Side-chain replacements in a nanobody against an AlpA family regulator

Our target was an AlpA family transcriptional regulator from Actinomycetes, possibly just one domain of the protein. Its sequence was: MSTATPARRRAHLTIADVCADLGVARSTFYDWRAAKKAPRCIKLPNGDIRIRLTDYERWLESLEDAA

The site was a largely helical surface, where leucines and aromatic residues lay beside acidic side chains, together with the C-terminal tail.

The binder was a nanobody, which began as: QVQLVESGGGVVQPGRSLRLSCAASGFTLSTGLSGWYRQAPGKQRELVASIISISGSINYADSVKGRFTISRDNSKNTMYLQMNSLKPEDTAVYYCAKSEVDDSGRRYYYWGQGTQVTVSS

The predicted pose of the binder on its target:
């Protein structure tokens, strides 16, 4: 049996999800936002932040190499 | 301590197959972005295949599409590269890598030591 549409189930990530995937602190993520280096964020009407999975993937692929 | 160890390289004739393995320790391959890269003599290291763990999205270099398959076994913390229909142009040192993101938002890599793949008649 196929599962529910994957886009709806995992279409969006929280900041916590991204931080856990990258192994960085939430404060690091917010520093990235302030510097305009974070993945695109969507602010929900209740104030919560979401990141589209596709925007996260694009951001990961776009990062400059450190060395 | 983070370590990646490649195995499975060798010398094979054109048209044959090899399966490379990458065993990870000190971190998990089930997060972030991981992949296989290769470097032929006199050339820059190039991406062969990568996978983004959270979505399962896979990217292949055009030169290997349809011939190579990346996969993972998370229970063994191991990543694989199945290489079919090998060509002399695939001759290179193959590296597995886990990318990480530093506090400034730049990507860096943990690299294995590499395993040699030689395709010649």
């Amino acid at each position: 049996m196929s599962t529910a549409t994957p886009a709806r189930r995992r279409a969006h990530l929280t900041i916590a999800d991204v931080c856990a995937d990258l192994g960085v602190a939430r404060s690091t993520f917010y520093d990235w936002r302030a510097a305009k280096k974070a993945p695109r964020c969507i602010k929900l009407p209740n104030g919560d932040i979401r990141i589209r999975l596709t925007d996260y993937e694009r951001w990961l692929e776009s990062l400059e190499d450190a060395a | 301590q983070v370590q990646l160890v490649e195995s499975g390289g060798g010398v094979v004739q054109p048209g044959r197959s090899l399966r490379l393995s990458c065993a990870a320790s000190g971190f998990t391959l089930s997060t972030g972005l991981s992949g296989w890269y290769r470097q032929a003599p006199g050339k820059q290291r190039e991406l062969v295949a990568s996978i983004i763990s959270i979505s399962g999205s896979i990217n292949y270099a055009d030169s290997v599409k349809g011939r190579f398959t990346i996969s993972r076994d998370n229970s063994k913390n191991t990543m694989y590269l199945q290489m079919n229909s090998l060509k002399p142009e695939d001759t290179a040192v193959y590296y597995c890598a886990k990318s990480e993101v530093d506090d400034s938002g730049r990507r860096y890599y943990y690299w294995g030591q590499g395993t040699q793949v030689t395709v010649s008649s």

Both chains are numbered sequentially, without an antibody numbering scheme. Every structure and outcome here came from computation, not from experiment.

In the starting model, the binder's CDR1 loop met target Asp21 through Thr31 and the backbone of Gly32. CDR2 laid Ile52, Ile54 and Ser55 along the target helix around Glu57, while CDR3 reached from target Trp32 to the tail. A script chose the replacements, and each trial was compared with the reference, the best design up to that point.

Trial 1 made p.Arg106Thr in CDR3. The arginine had formed a salt bridge with target Glu64, hydrogen-bonded to the Asp65 backbone and rested on Ala66. The variant ranked lower. Threonine kept only the Ala66 contact, and although binder Leu33 now met target Leu60, that probably did not repay the lost polar interactions.

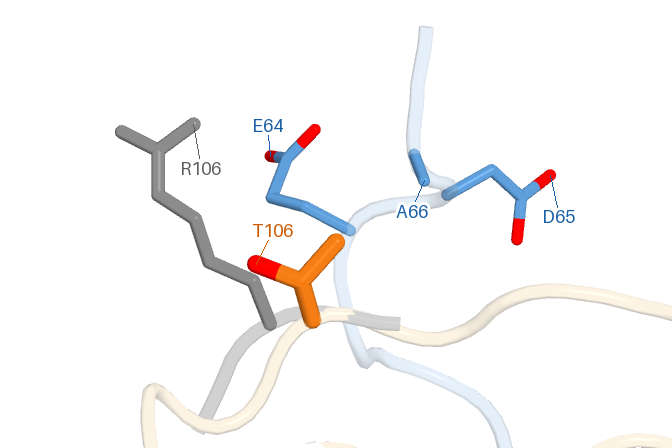
The p.Arg106Thr replacement beside target Glu64, Asp65 and Ala66, with the old side chain gray, the new one orange and target residues blue. Here and below, any dashes link polar atoms that lie close in one sampled model; the text goes by what most predictions agree on, which may be fewer bonds.

Trial 2 introduced p.Gly105Val, at a CDR3 glycine that grazed target Trp32 and Leu63. It was predicted to be neutral and was not kept. Valine settled against target Trp32, Lys37 and Trp59, but binder Asp103 left target Thr28, so gain and loss may have cancelled.

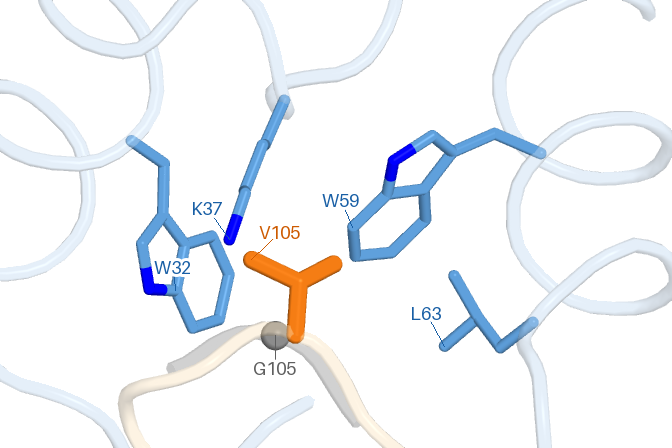
The p.Gly105Val replacement with target Trp32, Lys37, Trp59 and Leu63.

Trial 3 combined p.Arg107Ser and p.Tyr109Val in CDR3. Arg107 had hydrogen-bonded to the backbone of target Leu60 and Leu63, leaned on Leu63 and formed a salt bridge with Asp65, while its own backbone paired with that of Glu64 and Ala66. Tyr109 only brushed target Asp65. The predicted effect was strongly negative. The binder could no longer be placed reliably, and this trial alone could not divide the blame.

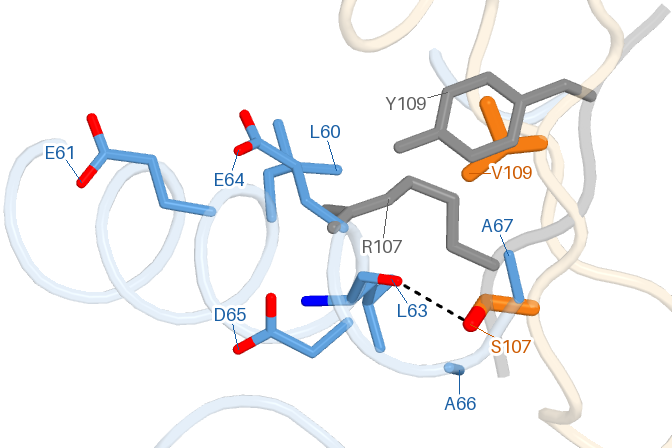
The p.Arg107Ser and p.Tyr109Val replacements near target Leu60, Leu63, Glu64 and Asp65.

In trial 4, p.Arg106Lys changed the arginine that contacted target Glu64, Asp65 and Ala66. The design ranked about level with the reference, which stayed in place. Lysine lost the bond to Asp65 but kept the Glu64 salt bridge and the Ala66 contact. Set beside threonine, this suggested that a long, positive side chain was the useful feature.

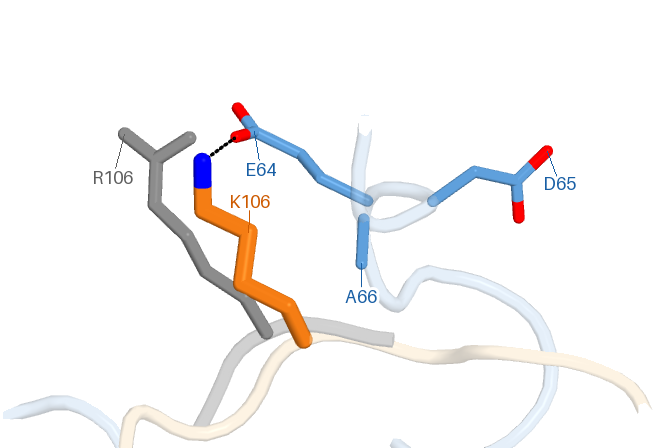
The p.Arg106Lys replacement with target Glu64, Asp65 and Ala66.

Trial 5 paired p.Gly105Val with p.Tyr109Met. The glycine had lightly touched target Trp32 and Leu63, and the tyrosine Asp65. The pair was inferior by the score. Valine made the same trade as before, and methionine found no lasting partner. Binder Ser57 and Tyr108 gained contacts with target Glu57 and Ala66, respectively, but binder Arg107 lost its bonds to the Leu60 and Leu63 backbone. Since valine alone had been neutral, suspicion fell on position 109.

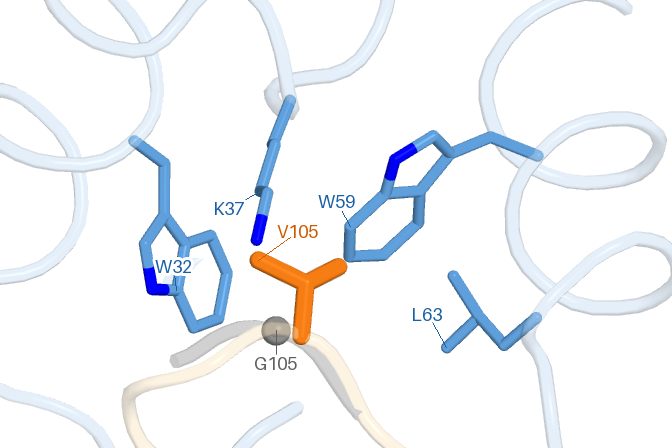
The p.Gly105Val replacement among target Trp32, Lys37, Trp59 and Leu63.

Trial 6 brought p.Asp102Gln and p.Arg107Glu into CDR3. The aspartate had skimmed target Trp32 and Ala66, and the arginine had held the stretch from Leu60 to Ala66. This variant ranked far lower, with no dependable binding geometry. A negative charge beside target Glu64 and Asp65 was plausibly repelled, although the glutamine's share was unknown.

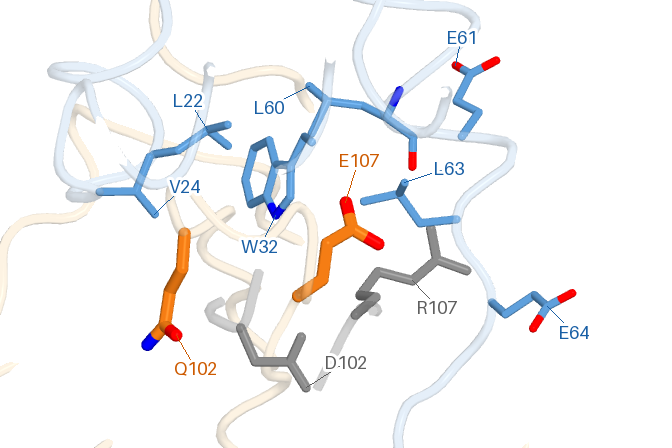
The p.Asp102Gln and p.Arg107Glu variant laid onto the earlier design's pose, with target Trp32, Leu60, Leu63 and Glu64.

Trial 7 tested p.Asp103Ser, where the CDR3 aspartate lay against target Thr28 and bonded through its backbone to Trp32. The predicted effect was neutral, and the reference stood. Serine gave up Thr28 but preserved the backbone bond, so the acidic side chain seemed dispensable.

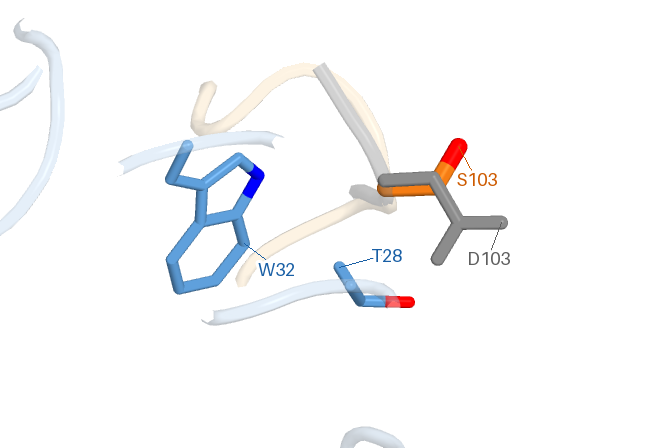
The p.Asp103Ser replacement with target Thr28 and Trp32.

Trial 8 moved to CDR2 with p.Ser55Asn. The serine had nestled against target Leu53 and hydrogen-bonded to Glu57. The replacement was predicted to be severely deleterious, and it left no trustworthy model of the complex. Asparagine holds its polar groups farther out and perhaps could not reproduce the serine's bond, but there were no contacts to confirm this.

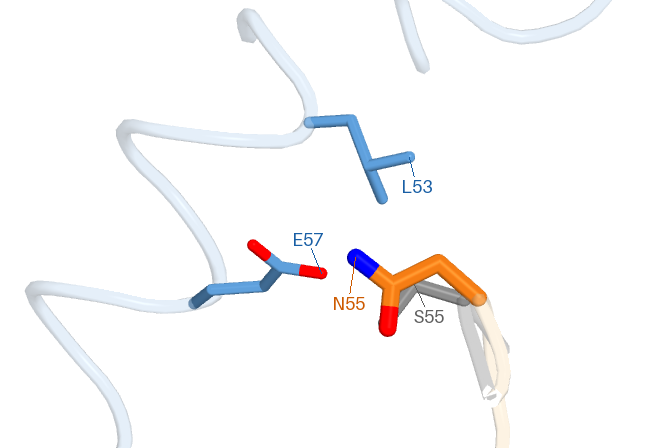
The p.Ser55Asn variant laid onto the earlier design's pose, beside target Leu53 and Glu57.

Trial 9 joined p.Val101Tyr to p.Arg107Leu. In CDR3, the valine had sat among target Leu22, Trp32 and Leu63, and the arginine had bonded along the tail. The result was far inferior by the score, and the binder's position became uncertain. Tyrosine may have crowded the hydrophobic patch, and a leucine side chain cannot donate hydrogen bonds. Either could have contributed.

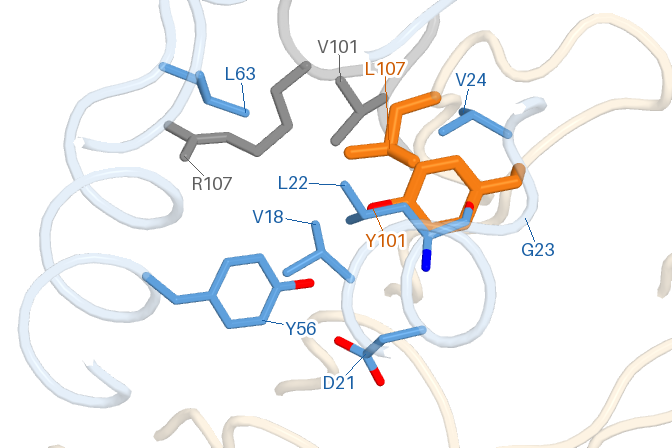
The p.Val101Tyr and p.Arg107Leu variant laid onto the earlier design's pose, with target Leu22, Val24, Tyr56 and Leu63.

Trial 10 made p.Ile52Thr and p.Arg106Tyr. The CDR2 isoleucine had covered target Glu57, Leu60 and Glu61, while the arginine had engaged Glu64, Asp65 and Ala66. The design ranked far lower, and no convincing complex emerged. Less hydrophobic bulk and the loss of a positive charge were both reasonable explanations, but they could not be separated.

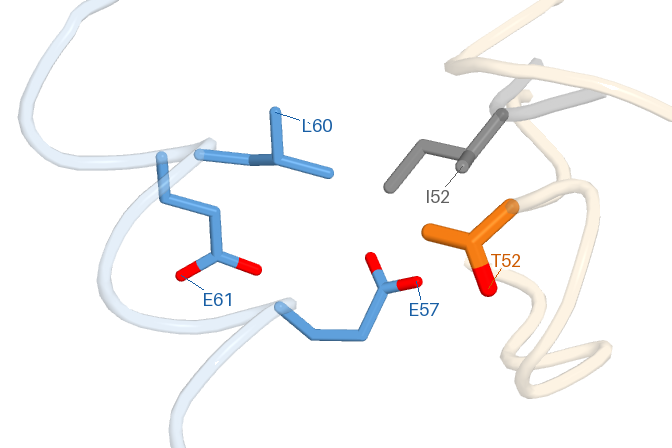
The p.Ile52Thr replacement with target Glu57, Leu60 and Glu61.

Trial 11 combined p.Val101Tyr with p.Arg107Ser, changing the valine against target Leu22, Trp32 and Leu63 and the arginine along the tail. The predicted effect was strongly negative, with no reliable arrangement to inspect. Because tyrosine again arrived with a change at 107, its own cost remained unknown.

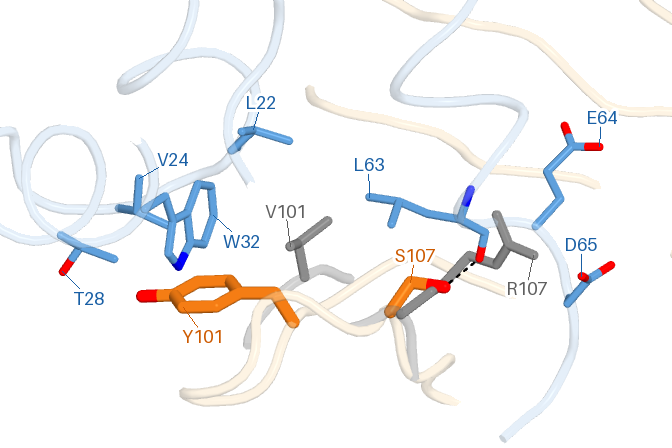
The p.Val101Tyr and p.Arg107Ser replacements near target Leu22, Trp32, Leu63 and Asp65.

Trial 12 introduced p.Ser55Arg and p.Ser104Arg. Ser55 had contacted target Leu53 and Glu57, and Ser104, in CDR3, had just reached Trp32 and Lys37. Together they were predicted to be deleterious. Arg55 lost the Glu57 bond but lay against target Arg9, Leu13 and Leu53, hydrogen-bonded with Arg9 and Arg10, and formed a salt bridge with Asp17. Arg104 merely grazed Trp32. Binder Thr31 and Ile52 also lost their packing against target Asp21 and Glu61, respectively. Those losses, and the like charge of Arg9 near Arg55, may have outweighed the new contacts.

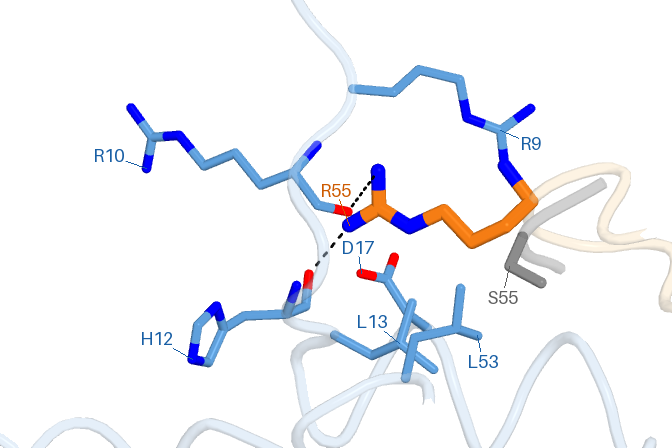
The p.Ser55Arg replacement, with the old binder laid onto the new pose, near target Arg9, Arg10, Leu13, Asp17 and Leu53.

Trial 13 made p.Arg107Ser alone, at the arginine that bonded to the target backbone and paired with Asp65. It ranked far lower, and the binder could not be positioned with confidence. This replacement was therefore enough to account for the large drops in trials 3 and 11. Most likely the site needed arginine's combination of reach, charge and hydrogen-bond donors, which serine, glutamate and leucine all lack.

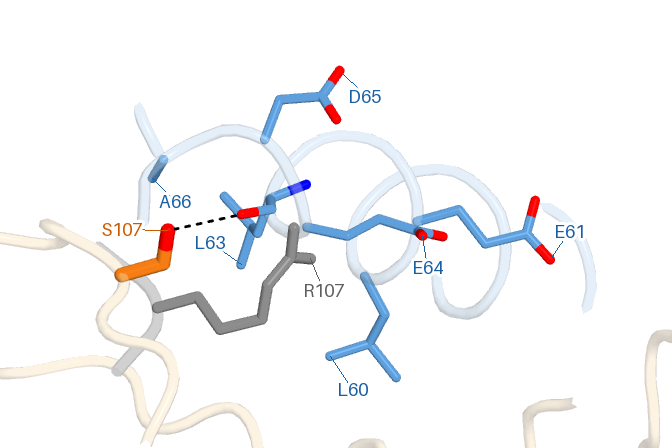
The p.Arg107Ser replacement with target Leu60, Leu63, Glu64, Asp65 and Ala66.

Trial 14 isolated p.Tyr109Met, at the tyrosine on the fringe of target Asp65. The predicted effect was negative. Methionine made no persistent contact, binder Ser57 gained a bond to target Glu57, and binder Ile52 slipped off Glu61. As in trial 5, Arg107 lost its bonds to the backbone of target Leu60 and Leu63. The tyrosine may thus have helped indirectly, by holding that arginine in position.

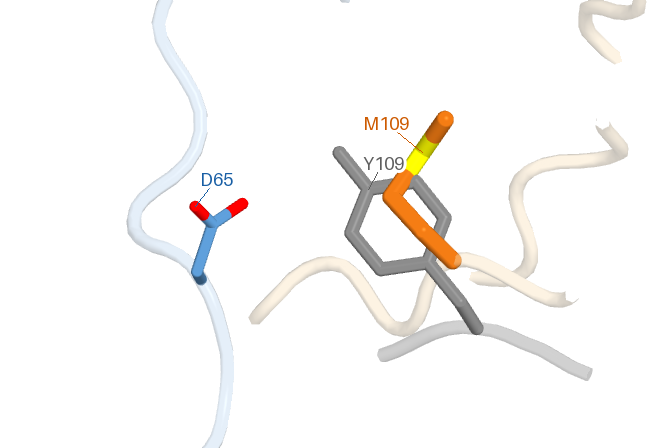
The p.Tyr109Met replacement beside target Asp65.

In trial 15, p.Ser104Ala altered the serine lying loosely against target Trp32 and Lys37. It was predicted to be neutral, so the starting design remained the reference. Alanine made the same faint contacts, suggesting that the hydroxyl contributed little.

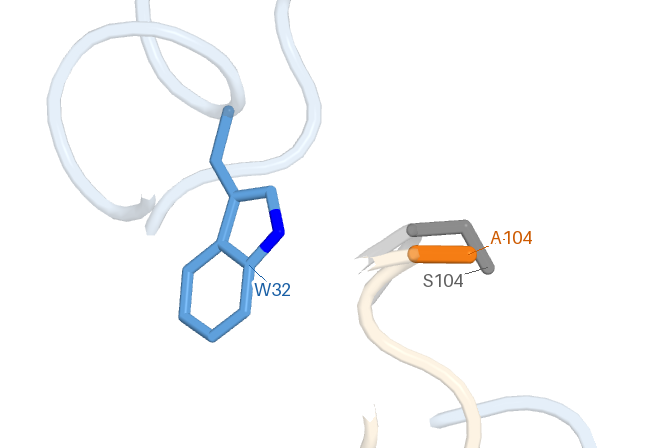
The p.Ser104Ala replacement beside target Trp32.

Trial 16 made p.Ser57Arg, at a CDR2 serine in marginal contact with target Glu57. The variant ranked higher and became the reference. Arginine lay along target Glu57 and Glu61 and formed a salt bridge with the latter. Binder Asn59 also gained a hydrogen bond to Glu61, and the backbone of binder Ser104 gained one to target Lys37. A long, positive side chain probably suited these glutamates, which sat one helical turn apart.

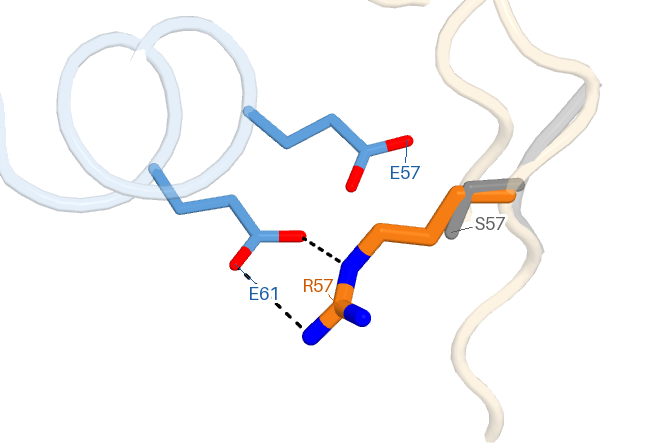
The p.Ser57Arg replacement with target Glu57 and Glu61.

Trial 17 added p.Asp102Asn to that reference, at the aspartate skimming target Trp32 and Ala66. The ranking was essentially unchanged, and the replacement was left behind. Asparagine touched the same residues just as lightly, so the charge there appeared unimportant.

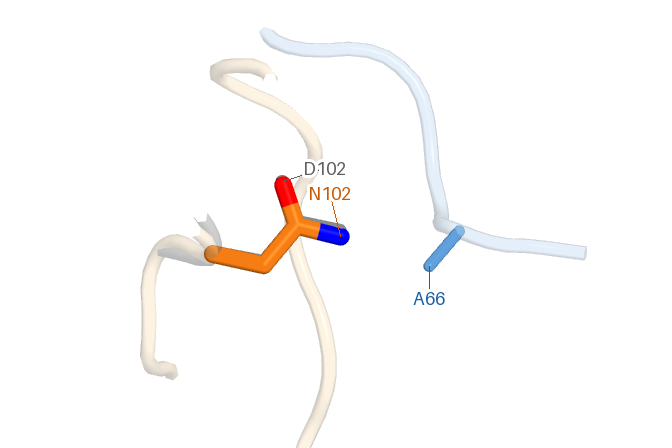
The p.Asp102Asn replacement beside target Ala66.

Trial 18 combined p.Leu33Val in CDR1 with p.Gly105Pro in CDR3. In the reference, the leucine rested on target Leu60 and the glycine brushed Trp32 and Leu63. The pair was predicted to be beneficial and was kept. Valine retained Leu60, while proline fitted against target Trp32, Lys37, Trp59 and Leu63. Binder Arg57 gained a salt bridge with target Glu57, although it and Ile52 no longer packed against Glu61. Unlike valine at 105, proline left binder Asp103 on target Thr28, and its ring may have filled the space while stiffening the loop. Neither replacement was tried alone, so the credit belonged to the pair.

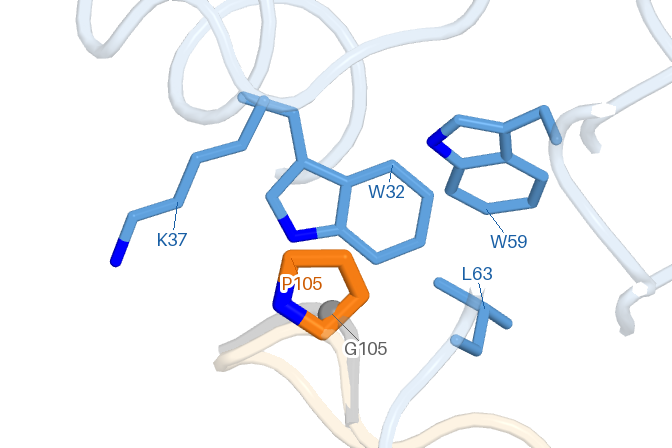
The p.Gly105Pro replacement with target Trp32, Lys37, Trp59 and Leu63.

The best design overall thus carried p.Leu33Val, p.Ser57Arg and p.Gly105Pro. It ranked far higher than the start, and its interface was predicted with confidence. Its sequence was: QVQLVESGGGVVQPGRSLRLSCAASGFTLSTGVSGWYRQAPGKQRELVASIISISGRINYADSVKGRFTISRDNSKNTMYLQMNSLKPEDTAVYYCAKSEVDDSPRRYYYWGQGTQVTVSS

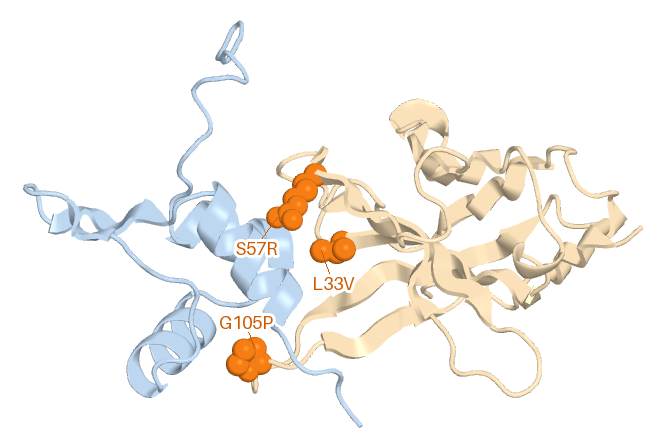
The whole final complex, with the target pale blue, the binder pale orange and the side chains that differ from the start as orange spheres.

So what did this target want from a binder? The predictions favored positive side chains placed against its acidic helix and tail: most clearly Arg107, apparently supported by Tyr109, and Arg57, facing target Glu57 and Glu61. Arginine or lysine was preferred to threonine at binder position 106, although the salt bridge to Glu64 was absent from the final model.

The favored models also covered the target's hydrophobic surface with binder Ile52, Ile54 and Val101, joined by Val33 and Pro105 as a pair. They kept the small Ser55 bonded to target Glu57 and the Gly32 backbone bonded to Asp21, while binder positions 102 to 104 tolerated mild changes. The predictions argued against replacing Arg107, putting methionine at 109 or lengthening Ser55, and against assuming that added contacts alone would make a better design.